Designing an antibody Fv against a bacterial acylphosphatase

The target was an acylphosphatase from Pseudomonadota, possibly one domain of a longer protein. The site was a mostly helical surface bordered by loops.

Target sequence: MNTSPAVRRLLVSGLVQGVGYRHATTVVAARLAVHGWVRNLADGRVEVAVWGEAEAVARLIAWTRQGPPAGRVDGVLVEEGPAAWSGAATGFVQRPTAAGPEAL

Starting Fv: VH: EVKLEESGGGLVQPGGSMKLSCVASGFTGSYVLLNWVRQSPEKGLEWVAEINIKKSNGVTYYAESVKGRFTISSDKSKRSVYLQMNNLRAEDTGIYFCSLSANSSNYWGQGTLVTVSS VL: QAVVTQESALTTSPGETVTLTCRSSTGAVTTDNYVNWVQEKPDHLFTGLIGGTSNRNPGVPARFSGSLIGDKAALTITGAQTDDEAIYFCALLYTFPWVFGGGTKLTVL

Co-folded model of the target and the binder:
Amino acid sequence: MNTSPAVRRLLVSGLVQGVGYRHATTVVAARLAVHGWVRNLADGRVEVAVWGEAEAVARLIAWTRQGPPAGRVDGVLVEEGPAAWSGAATGFVQRPTAAGPEAL
Amino acid sequence: EVKLEESGGGLVQPGGSMKLSCVASGFTGSYVLLNWVRQSPEKGLEWVAEINIKKSNGVTYYAESVKGRFTISSDKSKRSVYLQMNNLRAEDTGIYFCSLSANSSNYWGQGTLVTVSS
Amino acid sequence: QAVVTQESALTTSPGETVTLTCRSSTGAVTTDNYVNWVQEKPDHLFTGLIGGTSNRNPGVPARFSGSLIGDKAALTITGAQTDDEAIYFCALLYTFPWVFGGGTKLTVL
């Protein structure tokens, strides 16, 4: 009954592009066995879509506030993601740079 | 029913070693974490170490105060998680609990007392 | 070093509603702090109540509920009973990992 996946969209601001952020996110996501994707946005932010077991998703979010040592995270906006994401795919991948965030 | 039972506590001298065990059963789910948490009058509840017992290469984490001295491990065939504690100090004295997280729920054992004293 | 702060003591009466709070030194508590609530009774008997802010453990009475209120996490007991007299701890998840509050001693008179 507490088995529904958590589904979140994150928008990460700061010095977060060109510092290994996306790769580090995929490594952490794999360790946590969460699914989704990470990409750069044209405005300099990083966008993360993540879904999975609720505690594991919370742990990924906590990591994203720290980020890799070469970067500096100034903020992470956390939003509910659409439930349909959790039914679509497994695994965690990098996606191409996008002009703006995924419409929710 | 989730059941947790700690053992292995006792009296040990500073610099000594001790191994705690937690036998865990009755849990379900694909993402299950086991934590060691200790309680002392001076510091209250303090998280010590964590292992994911459902991943084959079980990711582990440690509190800074114990990193390098303590090792958490699991043995699925014995349904057990262990805390190997080396180079023990007086400040490691406390009641050690295993705590299990699964399916957004958390469960606790009854604890085992570790006393580090000359 | 994050610090988690709880009321040191609260007093209520049977049938009353009481709310215990849990504050983070790093800012507002959110769902990604994955707040847990645990009850301690003598002698060091710990019972998990709430996980992930609001999810009751199986078998925990419905009078216990977890939520976020303002910038804090909250445990609300609706219709307190005498055997709810206990110490209540919250725990917050940070980058690594759990930080516990100091506990709230609840007296039910």

On the target, one helix supplied Val28, Arg31 and Leu32. Another ran from Ala54 to Arg65, mixing charged Glu55 and Arg59 with nonpolar Ala58, Ile61, Ala62 and Trp63. Asn2, Thr3, Ala33 and Glu53 lay in loops.

Every structure and binding outcome here was predicted, and none was measured. Numbering is sequential along each chain. Antibody residues are marked VH or VL, and all others are the target's. Each variant was built on and compared with the reference, the best design up to that point.

Variant 1. With serine in place of VH Asn103 and histidine in place of VL Tyr94, computed binding was essentially unchanged. In CDR-H3, the serine gave up a faint contact with Asn2. In CDR-L3, the tyrosine had grazed Ala62, whereas the histidine lay against Arg65. VL Asp32 switched its salt bridge from Arg65 to Arg8, and VL Trp98 met Arg59. Gains and losses apparently cancelled, and the start remained the reference.

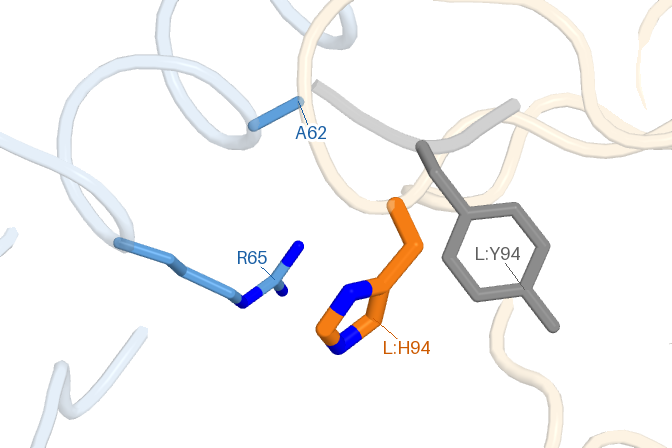
Histidine (orange) in place of VL Tyr94 (gray), with target Ala62 and Arg65 (blue). These views use one predicted model apiece and draw its polar contacts as dashes; the text counts only contacts that most of the models share.

Variant 2. Threonine in place of VL Pro97 made predicted affinity much higher. Neither residue kept a lasting contact with the target, but nearby VL Thr95 now settled against Ala62 and Trp63. Proline restricts the backbone, so removing it may have let CDR-L3 fit this nonpolar patch better. The variant became the reference.

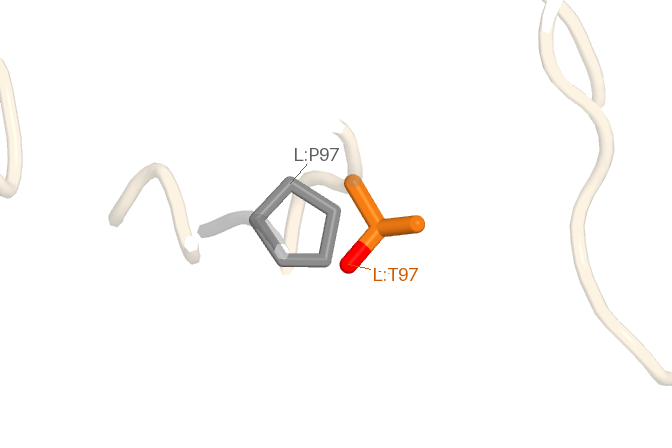
Threonine in place of VL Pro97, with no target residue near enough to draw.

Variant 3. Phenylalanine in place of VH Lys55, with leucine in place of VH Ser105, left the modelled interface about as good as before. The CDR-H2 lysine had skimmed Ala30, while the ring rested on Ala33. The CDR-H3 leucine reached Met1, where serine had made no stable contact. These peripheral nonpolar contacts seemed to add little, and neither change was kept.

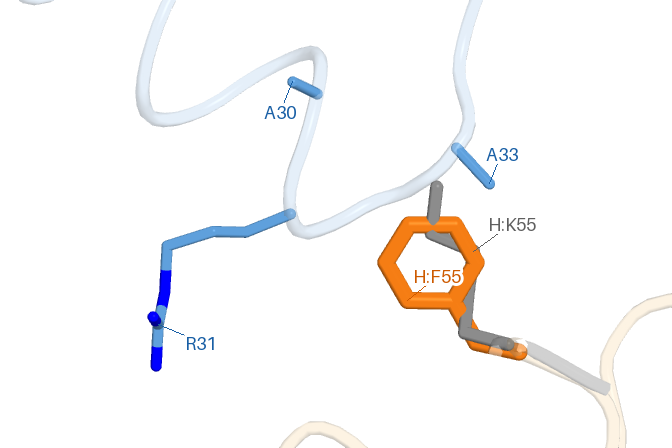
Phenylalanine in place of VH Lys55, with target Ala30, Arg31 and Ala33.

Variant 4. Given leucine in place of VH Lys55 and arginine in place of VH Ser101, the design outperformed the reference in silico. The leucine only brushed Arg31 and Ala33. In CDR-H3, serine had hardly reached Glu55, but the long, positive arginine formed a salt bridge with it, despite lying near the like-charged Arg59. That bridge was a plausible source of the gain, though its effect was not isolated. Both changes entered the reference.

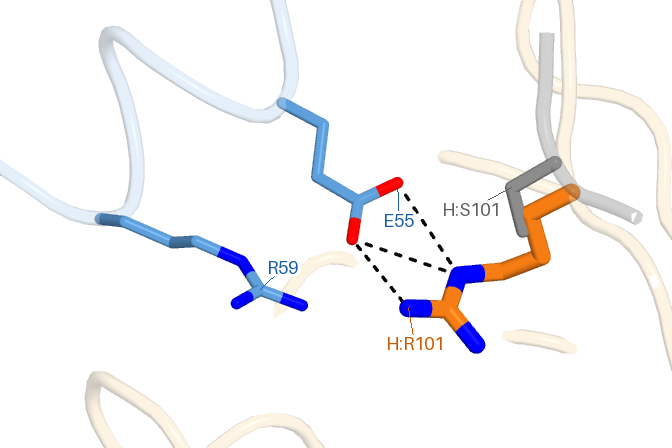
Arginine in place of VH Ser101, with target Glu55 and Arg59.

Variant 5. With arginine in place of VH Tyr31 and tyrosine in place of VH Leu55, computed binding went down sharply. The complex could not be modelled reliably, so the new contacts were unknown. The CDR-H1 tyrosine had covered Glu53, Glu55 and Ala56, and arginine, though attracted to glutamates, may have been a poor substitute for its broad ring. Variant 3 had tolerated an aromatic at VH 55, casting more suspicion on the arginine. Both changes were dropped.

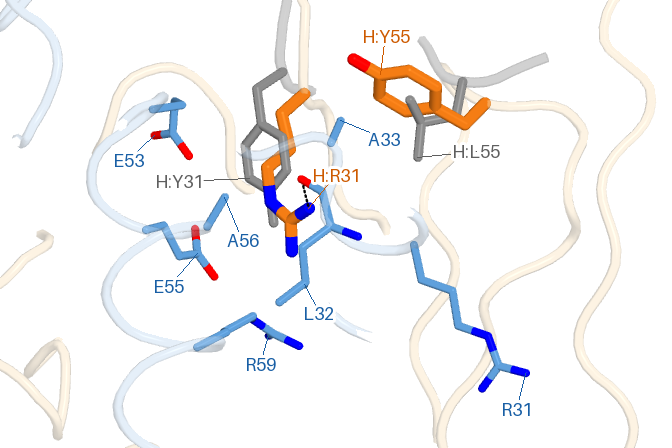
Arginine in place of VH Tyr31 and tyrosine in place of VH Leu55, with target Arg31, Leu32, Ala33, Glu53, Glu55, Ala56 and Arg59.

Variant 6. Glutamate in place of VH Leu55 and lysine in place of VL Asp32 gave a design that ranked far lower. Its placement on the target was uncertain. The CDR-L1 aspartate had lain against Ile61 and Ala62 and paired with Arg65, which a lysine would be expected to repel. The glutamate also put a charge where leucine had approached Ala33. The reference stood.

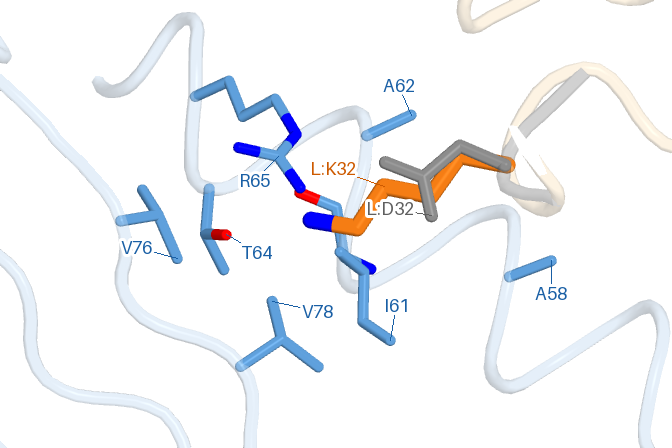
Lysine in place of VL Asp32, overlaid on the earlier pose, with target Ala58, Ile61, Ala62, Thr64, Arg65, Val76 and Val78.

Variant 7. With alanine in place of VH Leu33 and proline in place of VL Asp32, the modelled interface improved. The CDR-H1 leucine had lightly touched Glu55 and Arg59, and alanine kept only the first. Proline gave up the Arg65 salt bridge but set its compact, nonpolar ring against Ala58 and Ile61. VL Thr30 gained a hydrogen bond to Arg65, and VH Tyr31 gained hydrogen bonds to Glu55 and Arg59, although VL Phe96 eased away from Leu32. Smaller or stiffer residues may have let their neighbors seat better. The pair was carried into the reference.

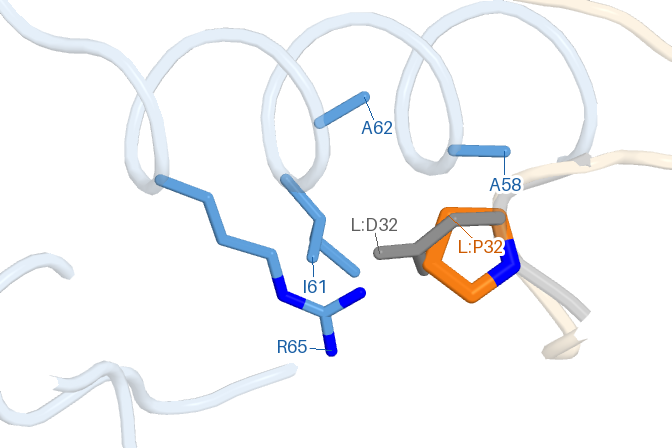
Proline in place of VL Asp32, with target Ala58, Ile61, Ala62 and Arg65.

Variant 8. Histidine in place of VL Tyr34, with tryptophan in place of VL Thr95, made predicted affinity much lower. The CDR-L1 histidine kept the tyrosine's contacts with Ala54, Glu55 and Ala58, while tryptophan retained Trp63 but lost Ala62. Hydrogen bonds from VH Ser30 to Glu53 and from VL Thr30 to Arg65 also disappeared. Losses at both ends of the site suggested that the bulky indole might have disturbed the overall fit. Neither change was kept.

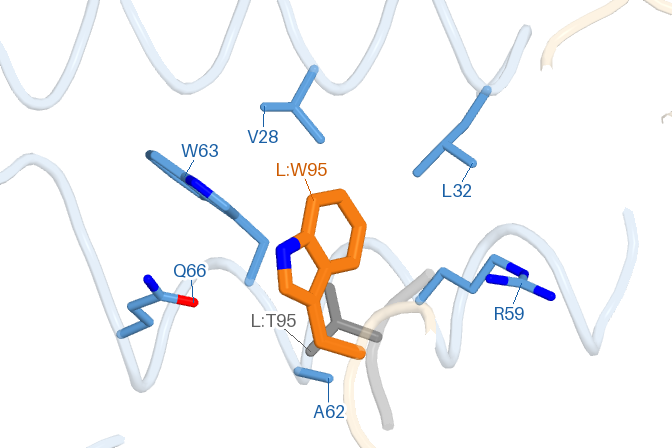
Tryptophan in place of VL Thr95, with target Val28, Leu32, Arg59, Ala62, Trp63 and Gln66.

Variant 9. Carrying methionine in place of VL Pro32 and tyrosine in place of VL Phe96, the design underperformed badly in silico. No dependable complex emerged. Methionine replaced the rigid ring beside Ala58 and Ile61 with a flexible chain. The CDR-L3 phenylalanine had sat loosely among Val28, Arg31, Leu32, Arg59 and Trp63, a partly nonpolar hollow that might not accommodate a hydroxyl. Either could have been responsible, and both were discarded.

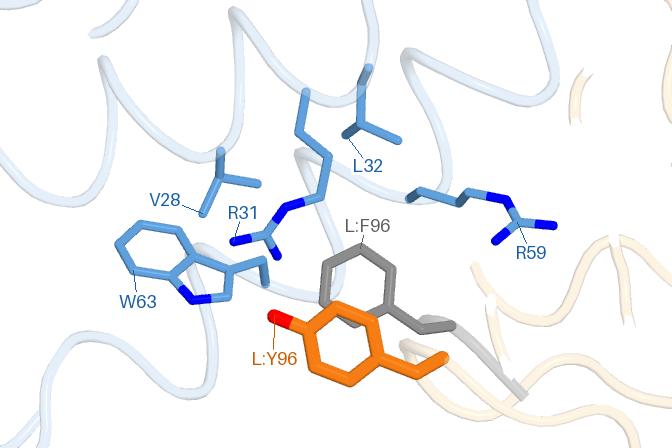
Tyrosine in place of VL Phe96, overlaid on the earlier pose, with target Val28, Arg31, Leu32, Arg59 and Trp63.

Variant 10. With aspartate in place of VH Glu50 and isoleucine in place of VL Phe96, computed binding dropped steeply. The binding geometry was unresolved. The CDR-H2 glutamate had formed a salt bridge with Arg59 despite the nearby negative Glu55, and the shorter aspartate may not have reached. Isoleucine stayed nonpolar but may have filled the phenylalanine's hollow poorly. The reference was retained.

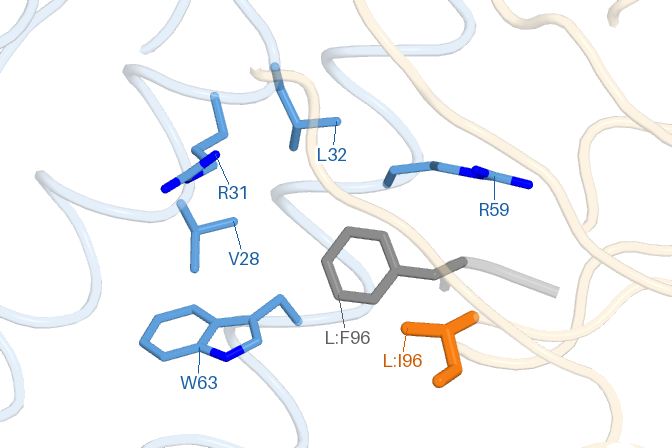
Isoleucine in place of VL Phe96, with target Val28, Arg31, Leu32, Arg59 and Trp63.

Variant 11. Threonine in place of VH Glu50, alongside tyrosine in place of VL Pro32, ranked far lower. The prediction gave no trustworthy arrangement. Neutral threonine could not preserve the salt bridge to Arg59, and tyrosine may have been too large for the space beside Ala58 and Ile61. Neither was adopted.

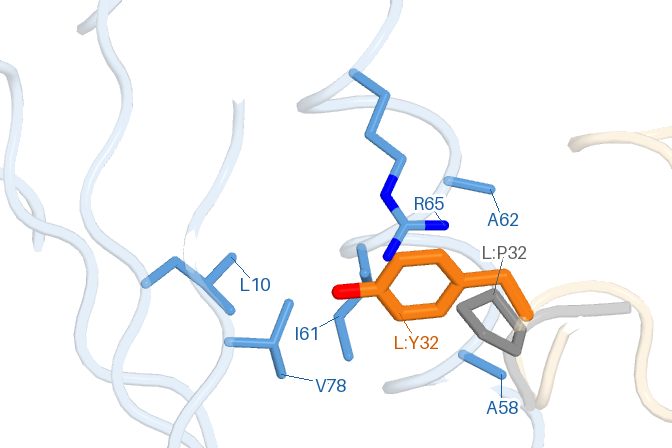
Tyrosine in place of VL Pro32, overlaid on the earlier pose, with target Leu10, Ala58, Ile61, Ala62, Arg65 and Val78.

Variant 12. With methionine in place of VH Arg101 and arginine in place of VL Tyr34, the modelled interface deteriorated greatly. Methionine made no persistent contact, and the new arginine took over the Glu55 salt bridge, abandoning the tyrosine's packing against Ala54 and Ala58. The Fv shifted: VH Asn52 and VH Leu55 met Glu53, and VH Tyr61 hydrogen-bonded to the Arg31 backbone. Meanwhile, VH Ser30 lost its bond to Glu53, and VH Tyr31 lost its bond to Glu55 and its contact with Ala56. The relocated bridge apparently could not compensate, and the reference stood.

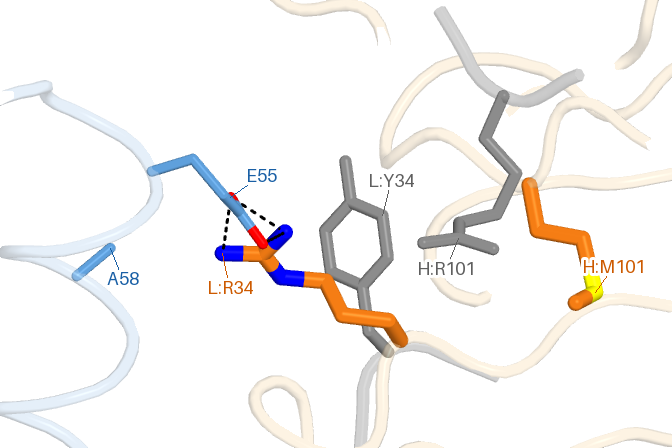
Arginine in place of VL Tyr34 and methionine in place of VH Arg101, with the old binder overlaid on the new pose beside target Glu55 and Ala58.

Variant 13. Tyrosine in place of VL Leu93 and methionine in place of VL Thr95 left predicted affinity far lower. The new contacts could not be assigned. The leucine had leaned on Arg59, and the threonine on Ala62 and Trp63. Both replacements were larger and may have crowded CDR-L3 against the helix. They were discarded.

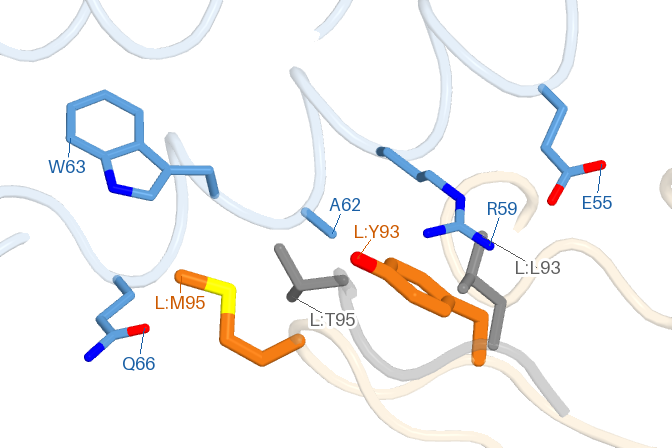
Methionine in place of VL Thr95 and tyrosine in place of VL Leu93, with target Glu55, Arg59, Ala62, Trp63 and Gln66.

Variant 14. With leucine in place of VH Ser30 and lysine in place of VL Pro32, the design heavily underperformed in silico. Where the Fv sat was unclear. Leucine lacked the hydroxyl that had bonded to Glu53, and lysine would have brought a long, positive chain near Ile61 and Arg65. Their effects could not be separated, and neither was kept.

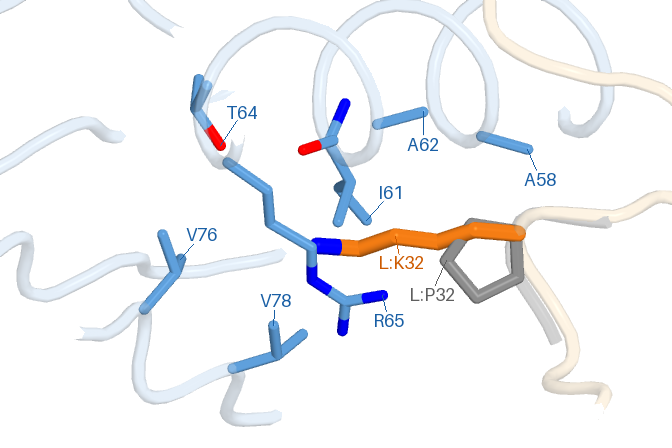
Lysine in place of VL Pro32, overlaid on the earlier pose, with target Ala58, Ile61, Ala62, Thr64, Arg65, Val76 and Val78.

Variant 15. Tyrosine in place of VH Glu50 sent computed binding far down. No credible complex was obtained. The change removed the acid paired with Arg59 and added bulk, and it was enough by itself to cause the drop. Together with variants 10 and 11, this suggested that both glutamate's charge and its length mattered. The reference stayed.

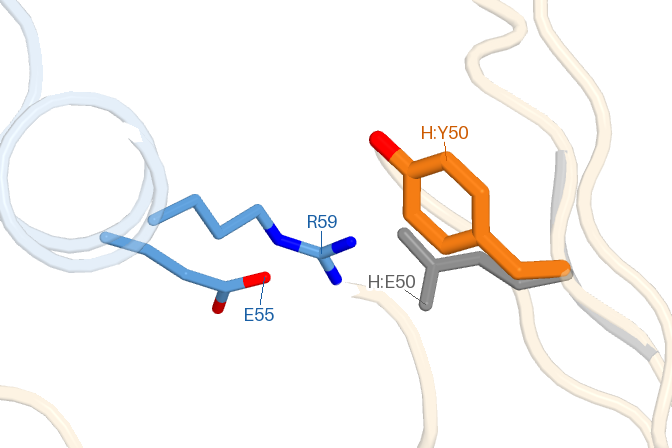
Tyrosine in place of VH Glu50, overlaid on the earlier pose, with target Glu55 and Arg59.

The best design overall was variant 7, which ranked far higher than the start in predicted binding and had a confidently modelled interface. It carried VH Ala33, Leu55 and Arg101, and VL Pro32 and Thr97.

Final Fv: VH: EVKLEESGGGLVQPGGSMKLSCVASGFTGSYVALNWVRQSPEKGLEWVAEINIKLSNGVTYYAESVKGRFTISSDKSKRSVYLQMNNLRAEDTGIYFCSLRANSSNYWGQGTLVTVSS VL: QAVVTQESALTTSPGETVTLTCRSSTGAVTTPNYVNWVQEKPDHLFTGLIGGTSNRNPGVPARFSGSLIGDKAALTITGAQTDDEAIYFCALLYTFTWVFGGGTKLTVL

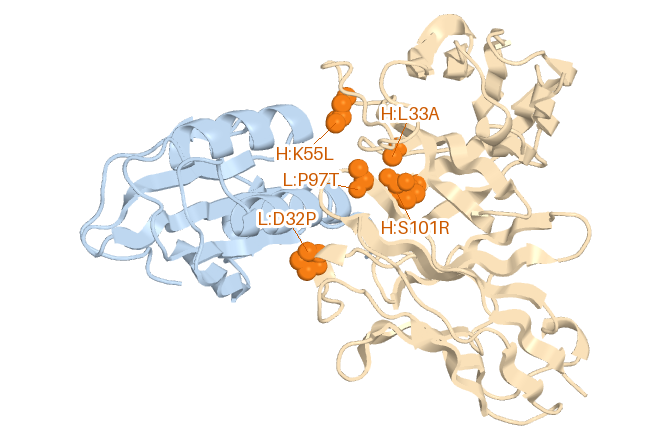
The final complex, with the target pale blue, the binder pale orange and side chains differing from the start as orange spheres.

The predictions favored a binder that met both central charges of the target, with glutamate at VH 50 for Arg59 and arginine at VH 101 for Glu55. Around them, they favored hydrogen-bonding side chains: VH Tyr31 for Glu55 and Arg59, VH Ser30 for Glu53, and VL Thr30 for Arg65. The helix's nonpolar face suited a ring at VL 34 over Ala54 and Ala58, compact VL Pro32 against Ile61, and small VL Thr95 against Ala62 and Trp63, with threonine rather than proline at VL 97.

The predictions argued against replacing VH Glu50, placing long or positive side chains at VL 32, enlarging VL 93 or 95, and exchanging VH Tyr31, VL Tyr34 or VL Phe96. Only the first warning was tested with a lone change, so the others remained more tentative.